# Design review: a two-helix minibinder against UPF0122 protein H9702_09440

The surface covered on UPF0122 protein H9702_09440, from Erysipelotrichaceae, was mostly helical and rich in leucine, with charged side chains interspersed. The binder was a 70-residue miniprotein that laid two helices across it. Nothing here was measured in an experiment: structures and binding effects alike were computed predictions.

Target sequence, possibly one domain of the protein: MTTRKDPFEINLLLDAYETLLTPKQQEVMRLHYREDFSLSEISEALSISRAGALDHIRRASDSLYDYEQRLHLLSRNAELRTLLPALRVHCDRQGQAIIDQLEDLIS

Starting binder: DLLKRLLDILEEFIRDFSKFLDRFARRYRRYIRRHRGGGRRTRRYFRQFSRYYRQYRRKLLKIYLQLRSQ

Backbone model:
């Protein structure tokens, strides 16, 4: 059992990893989490079964969490956002410029 | 202490990006082969995504080397 699905969390994962999903998965996830379509509405719109729509959502969600487990883009950027200001206080001008580059990269 | 932690995070990031990009390229080739060319929109999105992460990794490596040398 993975963590409870949170629409805010799923949308963050979609922002980071959406293009790694199949085109069908992208379409289903956008309808469900960004347009708030029900499974019945997705089934009707895409001419697939309700069970098929649910399966696409499950597989896409599992893939999104798997990508974050492998890359940690969301968690590492969050950690860097707390770490970099603390480190900047101790840096000279050259170090601050390097930290600025990293802050730009993760923004 | 803080610098050591930052260097550790960057090393893990770069390692994970390298593994991910290799795996992503293989998955993309399987998808294209299975779907006989795929759609133009899907191929464009895949290339843009791959380019973004390669550039991201390159910037991370550059920053890491600068910090490590000091």
């Amino acid at each position: 059992m993975t963590t409870r699905k949170d629409p805010f969390e799923i949308n963050l994962l979609l922002d980071a990893y959406e293009t790694l999903l199949t085109p069908k998965q992208q379409e289903v996830m956008r309808l469900h989490y960004r347009e708030d379509f029900s499974l019945s509405e997705i089934s009707e719109a895409l001419s697939i079964s309700r069970a098929g729509a649910l399966d696409h959502i499950r597989r896409a969600s599992d893939s999104l969490y798997d990508y974050e487990q492998r890359l940690h883009l969301l968690s590492r950027n969050a950690e860097l956002r707390t770490l970099l200001p603390a480190l900047r206080v101790h840096c000279d001008r050259q170090g601050q410029a390097i930290i600025d580059q990293l802050e730009d990269l993760i923004s | 202490d803080l610098l050591k932690r930052l260097l550790d995070i960057l090393e893990e990031f770069i390692r994970d990006f390298s593994k991910f990009l290799d795996r992503f390229a293989r998955r993309y080739r399987r998808y294209i082969r299975r779907h006989r060319g795929g759609g133009r929109r899907t191929r464009r999105y895949f290339r843009q995504f791959s380019r973004y992460y390669r550039q991201y990794r390159r910037k991370l490596l550059k920053i890491y080397l600068q910090l490590r040398s000091q």

At the start, the binder's first helix ran from target L87 and L83, past E79 and R76, to L71 and Y67. Its second helix covered target T19, L20, I98, L102 and L105. Every swap below was in the binder, and each variant was compared with the template, the best design up to that point.

## I to E at position 9, F to W at position 20

Predicted affinity was lower, and the variant could not be placed reliably on the target, so the template was kept. Binder I9 had rested against target R76, E79 and L80, and binder F20 against target L20, Y67 and L71. A carboxylate near E79 or an oversized ring could each have been disruptive, but neither explanation could be checked.

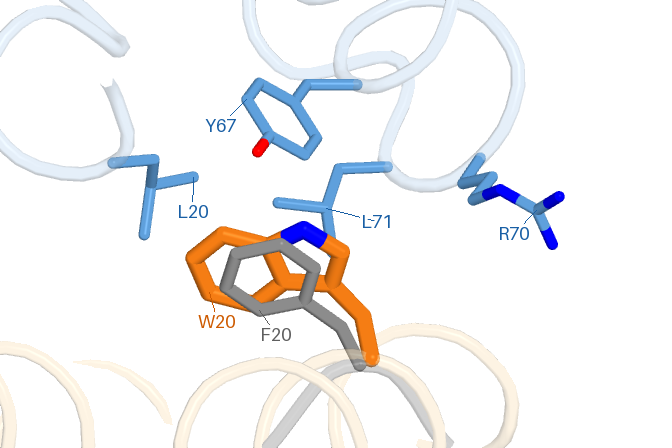
F to W at position 20 near target L20, Y67, R70 and L71, with the variant laid onto the earlier pose (old side chain gray, new orange, target residues blue). The close-ups each come from a single predicted structure, whose polar contacts are dashed; the discussion ignores those that don't recur across predictions.

## R to H at position 23, R to K at position 27, Q to V at position 70

These swaps gave higher predicted affinity and became the template. Binder R23 had put a positive charge close to target R70, whereas H23 lay against that arginine. Binder K27 only grazed target Y67, as R27 had, and V70 at the binder's tip brushed target I98. Relief of charge repulsion was a plausible cause, though it was not isolated.

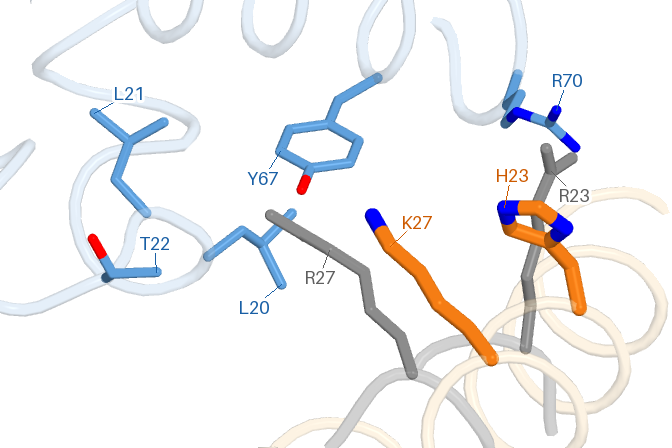
R to H at position 23 and R to K at position 27, with target Y67 and R70.

## E to W at position 12, Y to F at position 45

The pair was dropped for lower predicted affinity. Binder W12 leaned on target R76 and made a backbone hydrogen bond with it, but could not replace the salt bridge of E12. On the second helix, F45 kept nonpolar contact but lacked the hydroxyl of Y45, and the hydrogen bonds to the backbone of target L20 and L21 disappeared. Either change may have contributed.

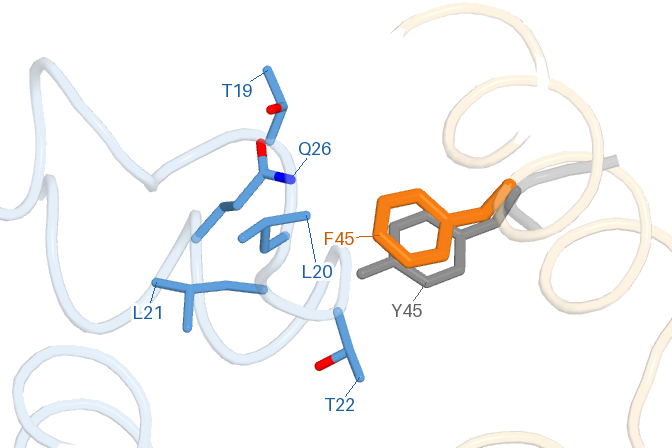
Y to F at position 45, with target T19, L20, L21 and T22.

## E to Q at position 12

Predicted affinity was essentially unchanged, and the template stood. Binder Q12 still lay along target R76, without the salt bridge. That charge pair therefore seemed dispensable, perhaps because binder D16 had paired with the same arginine from the start.

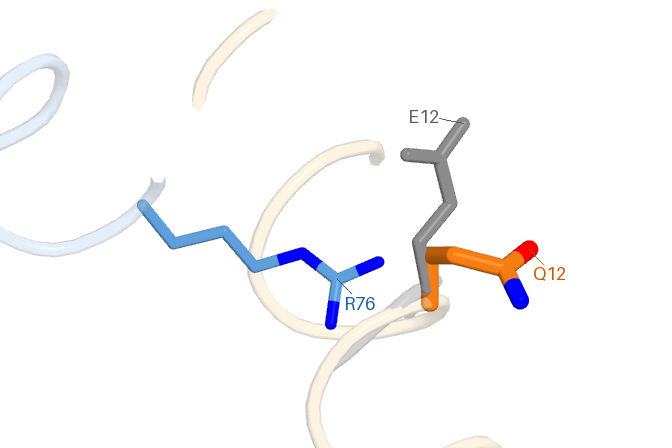
E to Q at position 12, with target R76.

## L to F at position 2, K to R at position 27, R to K at position 41, Y to F at position 45

This variant had far lower predicted affinity and no trustworthy bound structure, and was discarded. Binder L2 had fitted against target L83, A86 and L87, where a rigid ring might have been awkward, and position 45 again lost its hydroxyl. Binder positions 27 and 41 had made little or no contact. The cause remained uncertain.

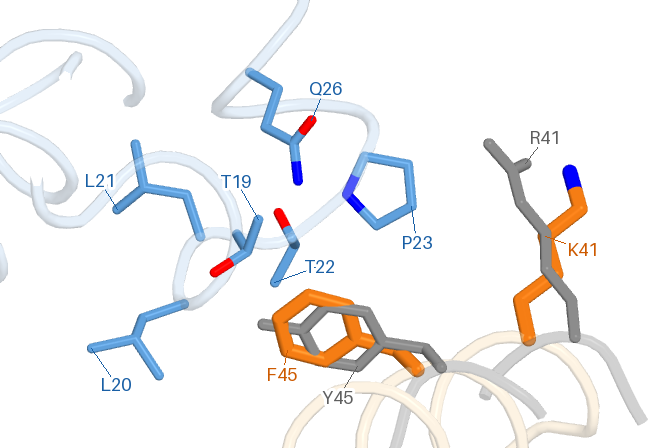
Y to F at position 45 and R to K at position 41, with target L20, L21, T22 and P23.

## F to I at position 17, H to Y at position 23

Predicted affinity came out higher, making this the template. Binder Y23 kept the contact with target R70 and added a hydrogen bond to target D66. Tyrosine plausibly suited the spot by offering a ring to the arginine and a hydroxyl to the carboxylate. Binder I17 touched target L71 more lightly than F17 had, and binder E12 lost its salt bridge. The two swaps were not tested separately.

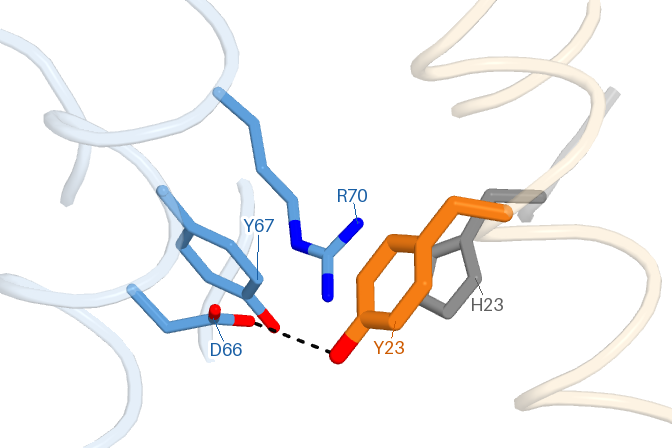
H to Y at position 23, with target D66, Y67 and R70.

## F to E at position 13, I to K at position 17, K to V at position 27, F to S at position 49

Lower predicted affinity ruled out this combination. Binder E13 stayed against target R76 but lost the contact F13 had with target L73, while K17 brought a charge near target L71 and L73. Binder V27 gave up a hydrogen bond to target Y67. Binder S49 exchanged contact with target L20 for a hydrogen bond to the backbone of target T19. No single swap could be blamed.

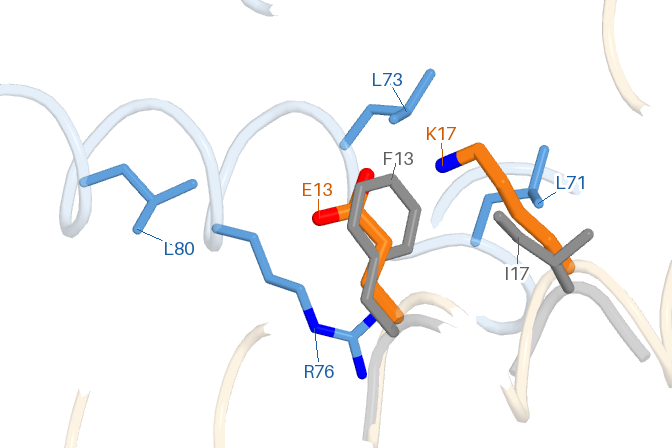
F to E at position 13 and I to K at position 17, with target L71, L73 and R76.

## L to I at position 2, L to M at position 6, K to F at position 59

Predicted affinity was far lower, and the swaps were abandoned. Binder I2 no longer reached target L83, and M6 met target L80 while losing L102. Binder F59 lay on target L105 much as K59 had. These modest contact changes did not fully explain the size of the loss, though they hinted that the target's leucine cluster was sensitive to side-chain shape.

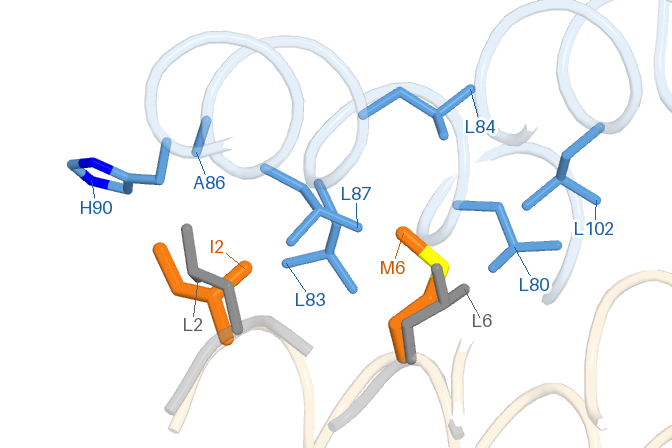
L to M at position 6 and L to I at position 2, with target L80, L83, L87 and L102.

## F to K at position 13, Y to F at position 23, L to I at position 60, V to Y at position 70

The template was retained, since predicted affinity hardly moved. Binder Y70 spread over target D92, Q94, G95 and I98 and hydrogen-bonded to D92. Binder K13 lost target L73 but bonded to target N77, and binder E12 regained its salt bridge. Meanwhile, binder F23 lost the bond to target D66, and I60 drew back from target L105. Gains and losses may have cancelled.

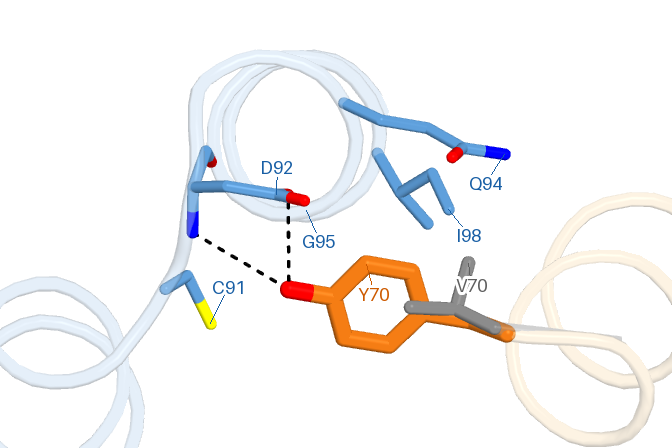
V to Y at position 70, with target D92, Q94, G95 and I98.

## E to Q at position 12, F to Q at position 13, Y to F at position 31, Y to L at position 53

With higher predicted affinity, this variant took over as the template. Binder Q13 remained against target R76, and its amide bonded to the backbone of target L71, something a phenyl ring could not do. Binder L53 met target L71 instead of L20, while binder F24 and Y56 picked up target L20 and L73. Binder Q12 only skimmed R76, and F31 stayed off the interface. The new bond and the repacking were likely contributors, although binder L6 and Y45 each lost an interaction.

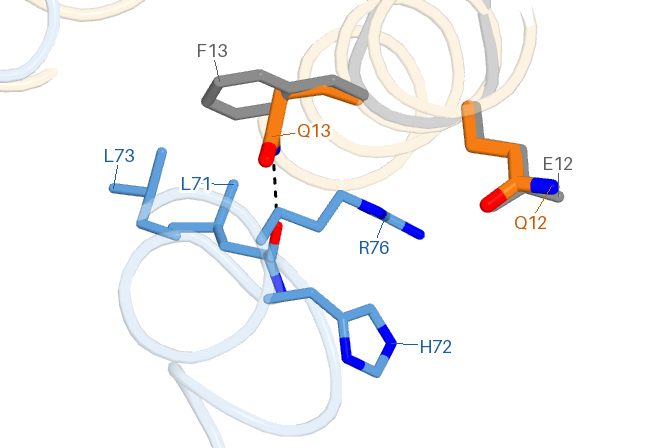
F to Q at position 13 and E to Q at position 12, with target L71, L73 and R76.

## I to T at position 17, Y to W at position 45

Predicted affinity stayed about level, so neither swap was adopted. Binder T17, like I17, only brushed target L71. Binder W45 covered target L20 through P23 and bonded to the backbone of L21, where Y45 had met just P23. The broader coverage brought no evident net benefit.

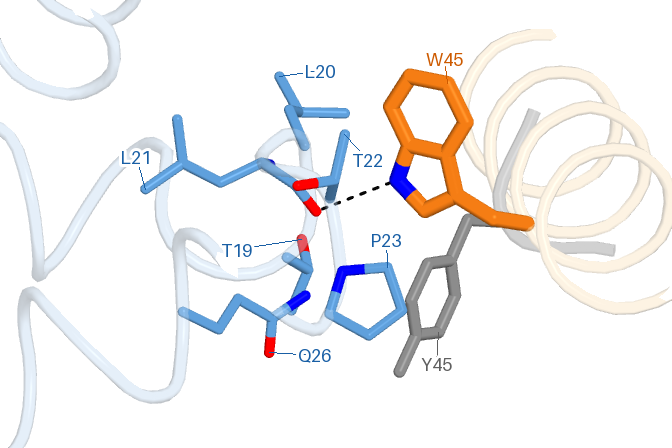
Y to W at position 45, with target L20, L21, T22 and P23.

## L to M at position 2, L to I at position 3, I to H at position 9, Y to D at position 23

The result was far lower predicted affinity, and the template held. Binder M2 lost target L83, I3 retreated from target L87, and H9 lost target R76. Nearby, binder R5 lost its salt bridge to target E79, and binder L6 also left L83. A new salt bridge from binder D23 to target R70 did not rescue the variant. The pattern suggested that the start of the first helix had loosened.

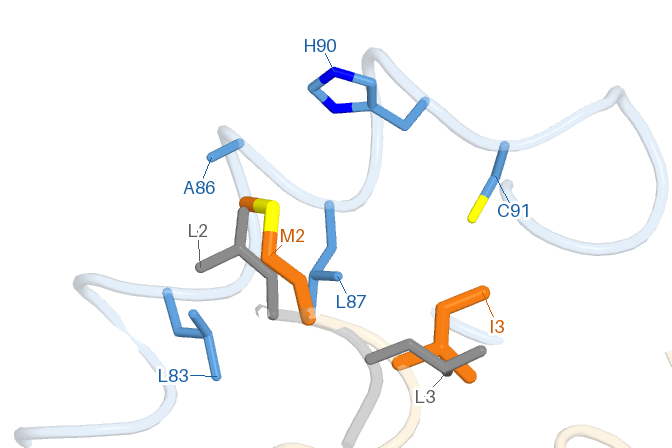
L to M at position 2 and L to I at position 3, with target L83, A86 and L87.

## F to G at position 49

On its own, this swap gave higher predicted affinity and was carried forward. Binder F49 had pressed on target L20, whereas G49 only skimmed target T19 and L20. Binder L53 now met L20 as F24 left it, I17 settled against target L71, and Y23 regained its bond to target D66. Glycine usually destabilizes helices, but removing the ring may have let the neighbouring side chains seat better.

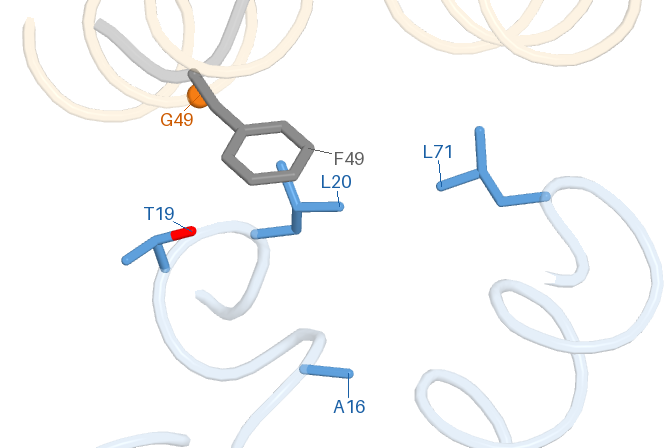
F to G at position 49, with target A16, T19, L20 and L71.

## T to D at position 42, Y to N at position 45

A new template emerged, with higher predicted affinity. Binder N45 covered less surface than Y45 but kept contact with target P23 and hydrogen-bonded to target Q26 and the backbone of L21. A short amide seemed well matched to this loop and helix start. Binder D42 lightly touched target T22 and P23, which T42 had not steadily reached. Elsewhere, binder K27 bonded to target S63 and F24 returned to target L20. Credit belonged to the pair.

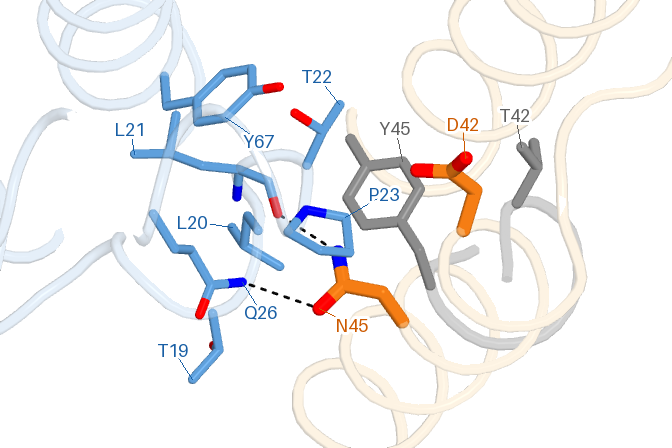
Y to N at position 45 and T to D at position 42, with target L21, T22, P23 and Q26.

## Y to Q at position 23, G to K at position 49

Predicted affinity was lower, and both swaps were rejected. Binder Q23 hydrogen-bonded to target R70 but lost the bond to target D66. Binder K49 lay on target L20, while binder F20 and F24 both lost that leucine and K27 lost target S63. Renewed bulk at position 49 may have crowded them out, although the missing tyrosine could also have mattered.

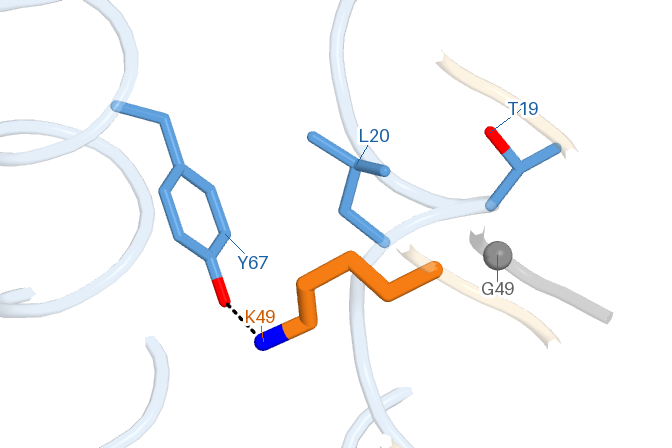
G to K at position 49, with target T19, L20 and Y67.

## N to E at position 45

This lone swap left predicted affinity lower, so asparagine stayed. Binder E45 still touched target P23 but lost the hydrogen bonds to target Q26 and the L21 backbone. Glutamate is longer and, when charged, cannot donate a hydrogen bond, which probably made it a poorer match.

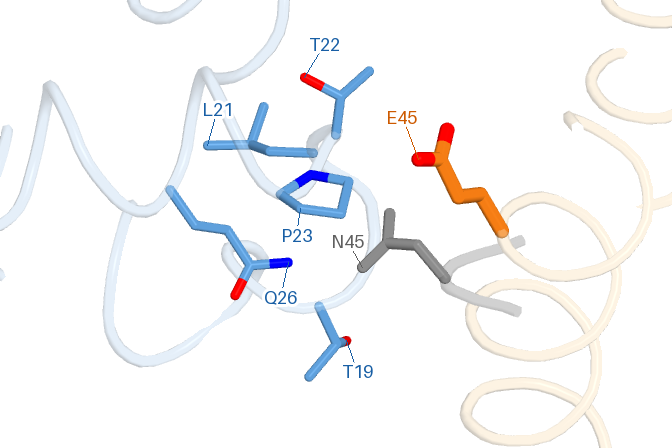
N to E at position 45, with target L21, P23 and Q26.

## K to R at position 59, Q to D at position 66

There was little difference in predicted affinity, and the template remained. Binder R59 kept contact with target L105 and added a salt bridge to target D104. Binder D66 lay against target I98 as Q66 had. The charge pair may have added little because water competes for such interactions.

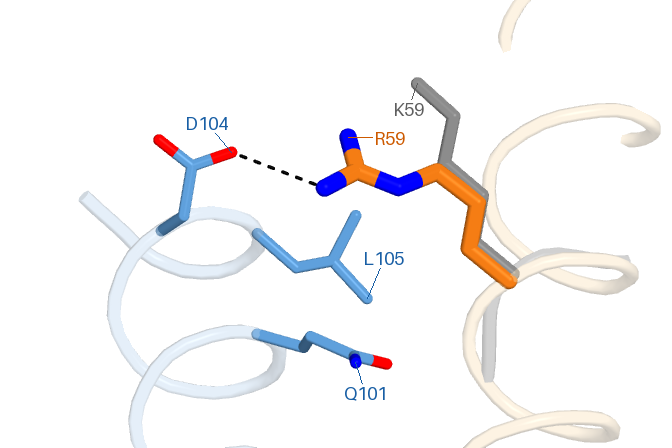
K to R at position 59, with target Q101, D104 and L105.

## Q to E at position 12, Q to E at position 13

Predicted affinity was much the same, and the glutamines were kept. Both binder glutamates formed salt bridges with target R76. Binder E13 also touched target L73 but lost the bond to the backbone of target L71, so the exchange may have been roughly even.

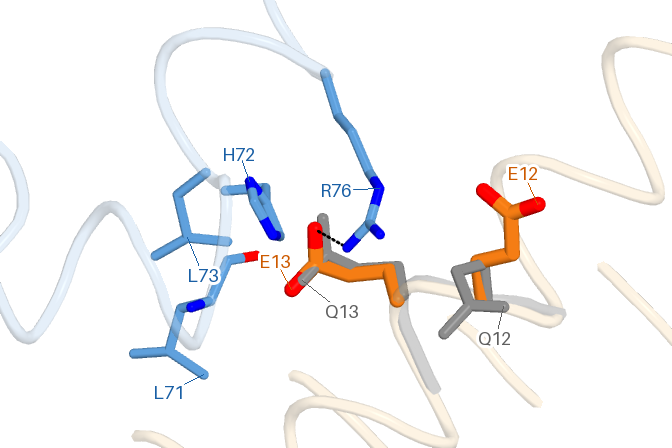
Q to E at positions 12 and 13, with target L71, L73 and R76.

## The resulting design

The best design was the template that acquired D42 and N45. It also carried Q12, Q13, I17, Y23, K27, F31, G49, L53 and V70 from earlier swaps. Its predicted affinity was far higher than the starting binder's, and its interface was modelled with confidence.

Final binder: DLLKRLLDILEQQIRDISKFLDYFARKYRRFIRRHRGGGRRDRRNFRQGSRYLRQYRRKLLKIYLQLRSV

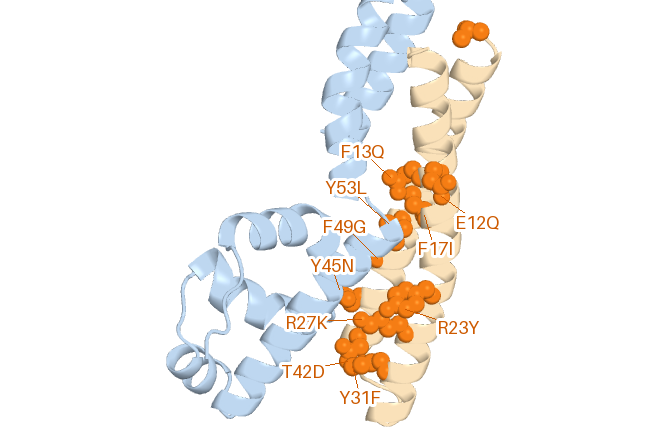
The whole final complex, with the target pale blue, the binder pale orange and side chains that differ from the start as orange spheres.

## What this target wants from a binder

The predictions favored keeping binder L2, L3, L6 and I9 against the target's L80, L83, L84 and L87 cluster, with binder R5 paired to target E79. Every variant that altered those aliphatic residues had lower predicted affinity, though each carried several swaps. Binder L10, Y56, L60, I63 and L67 supplied further hydrophobic cover across target I98, L102 and L105.

Around target L20, Y67 and L71, the favored arrangement was binder F20, F24 and L53, with glycine leaving room at position 49. The favored polar partners were binder Q13 for the target L71 backbone, D16 for target R76, Y23 for target D66 and R70, K27 for target S63 and Y67, and N45 for target L21 and Q26.

The predictions argued against glutamate at binder position 45, bulk at position 49 and, less directly, a positive charge facing target R70. Variants with extra salt bridges to target R76 or D104 showed no net gain, so well-fitted hydrophobic side chains and well-placed hydrogen bonds looked more useful than added charge.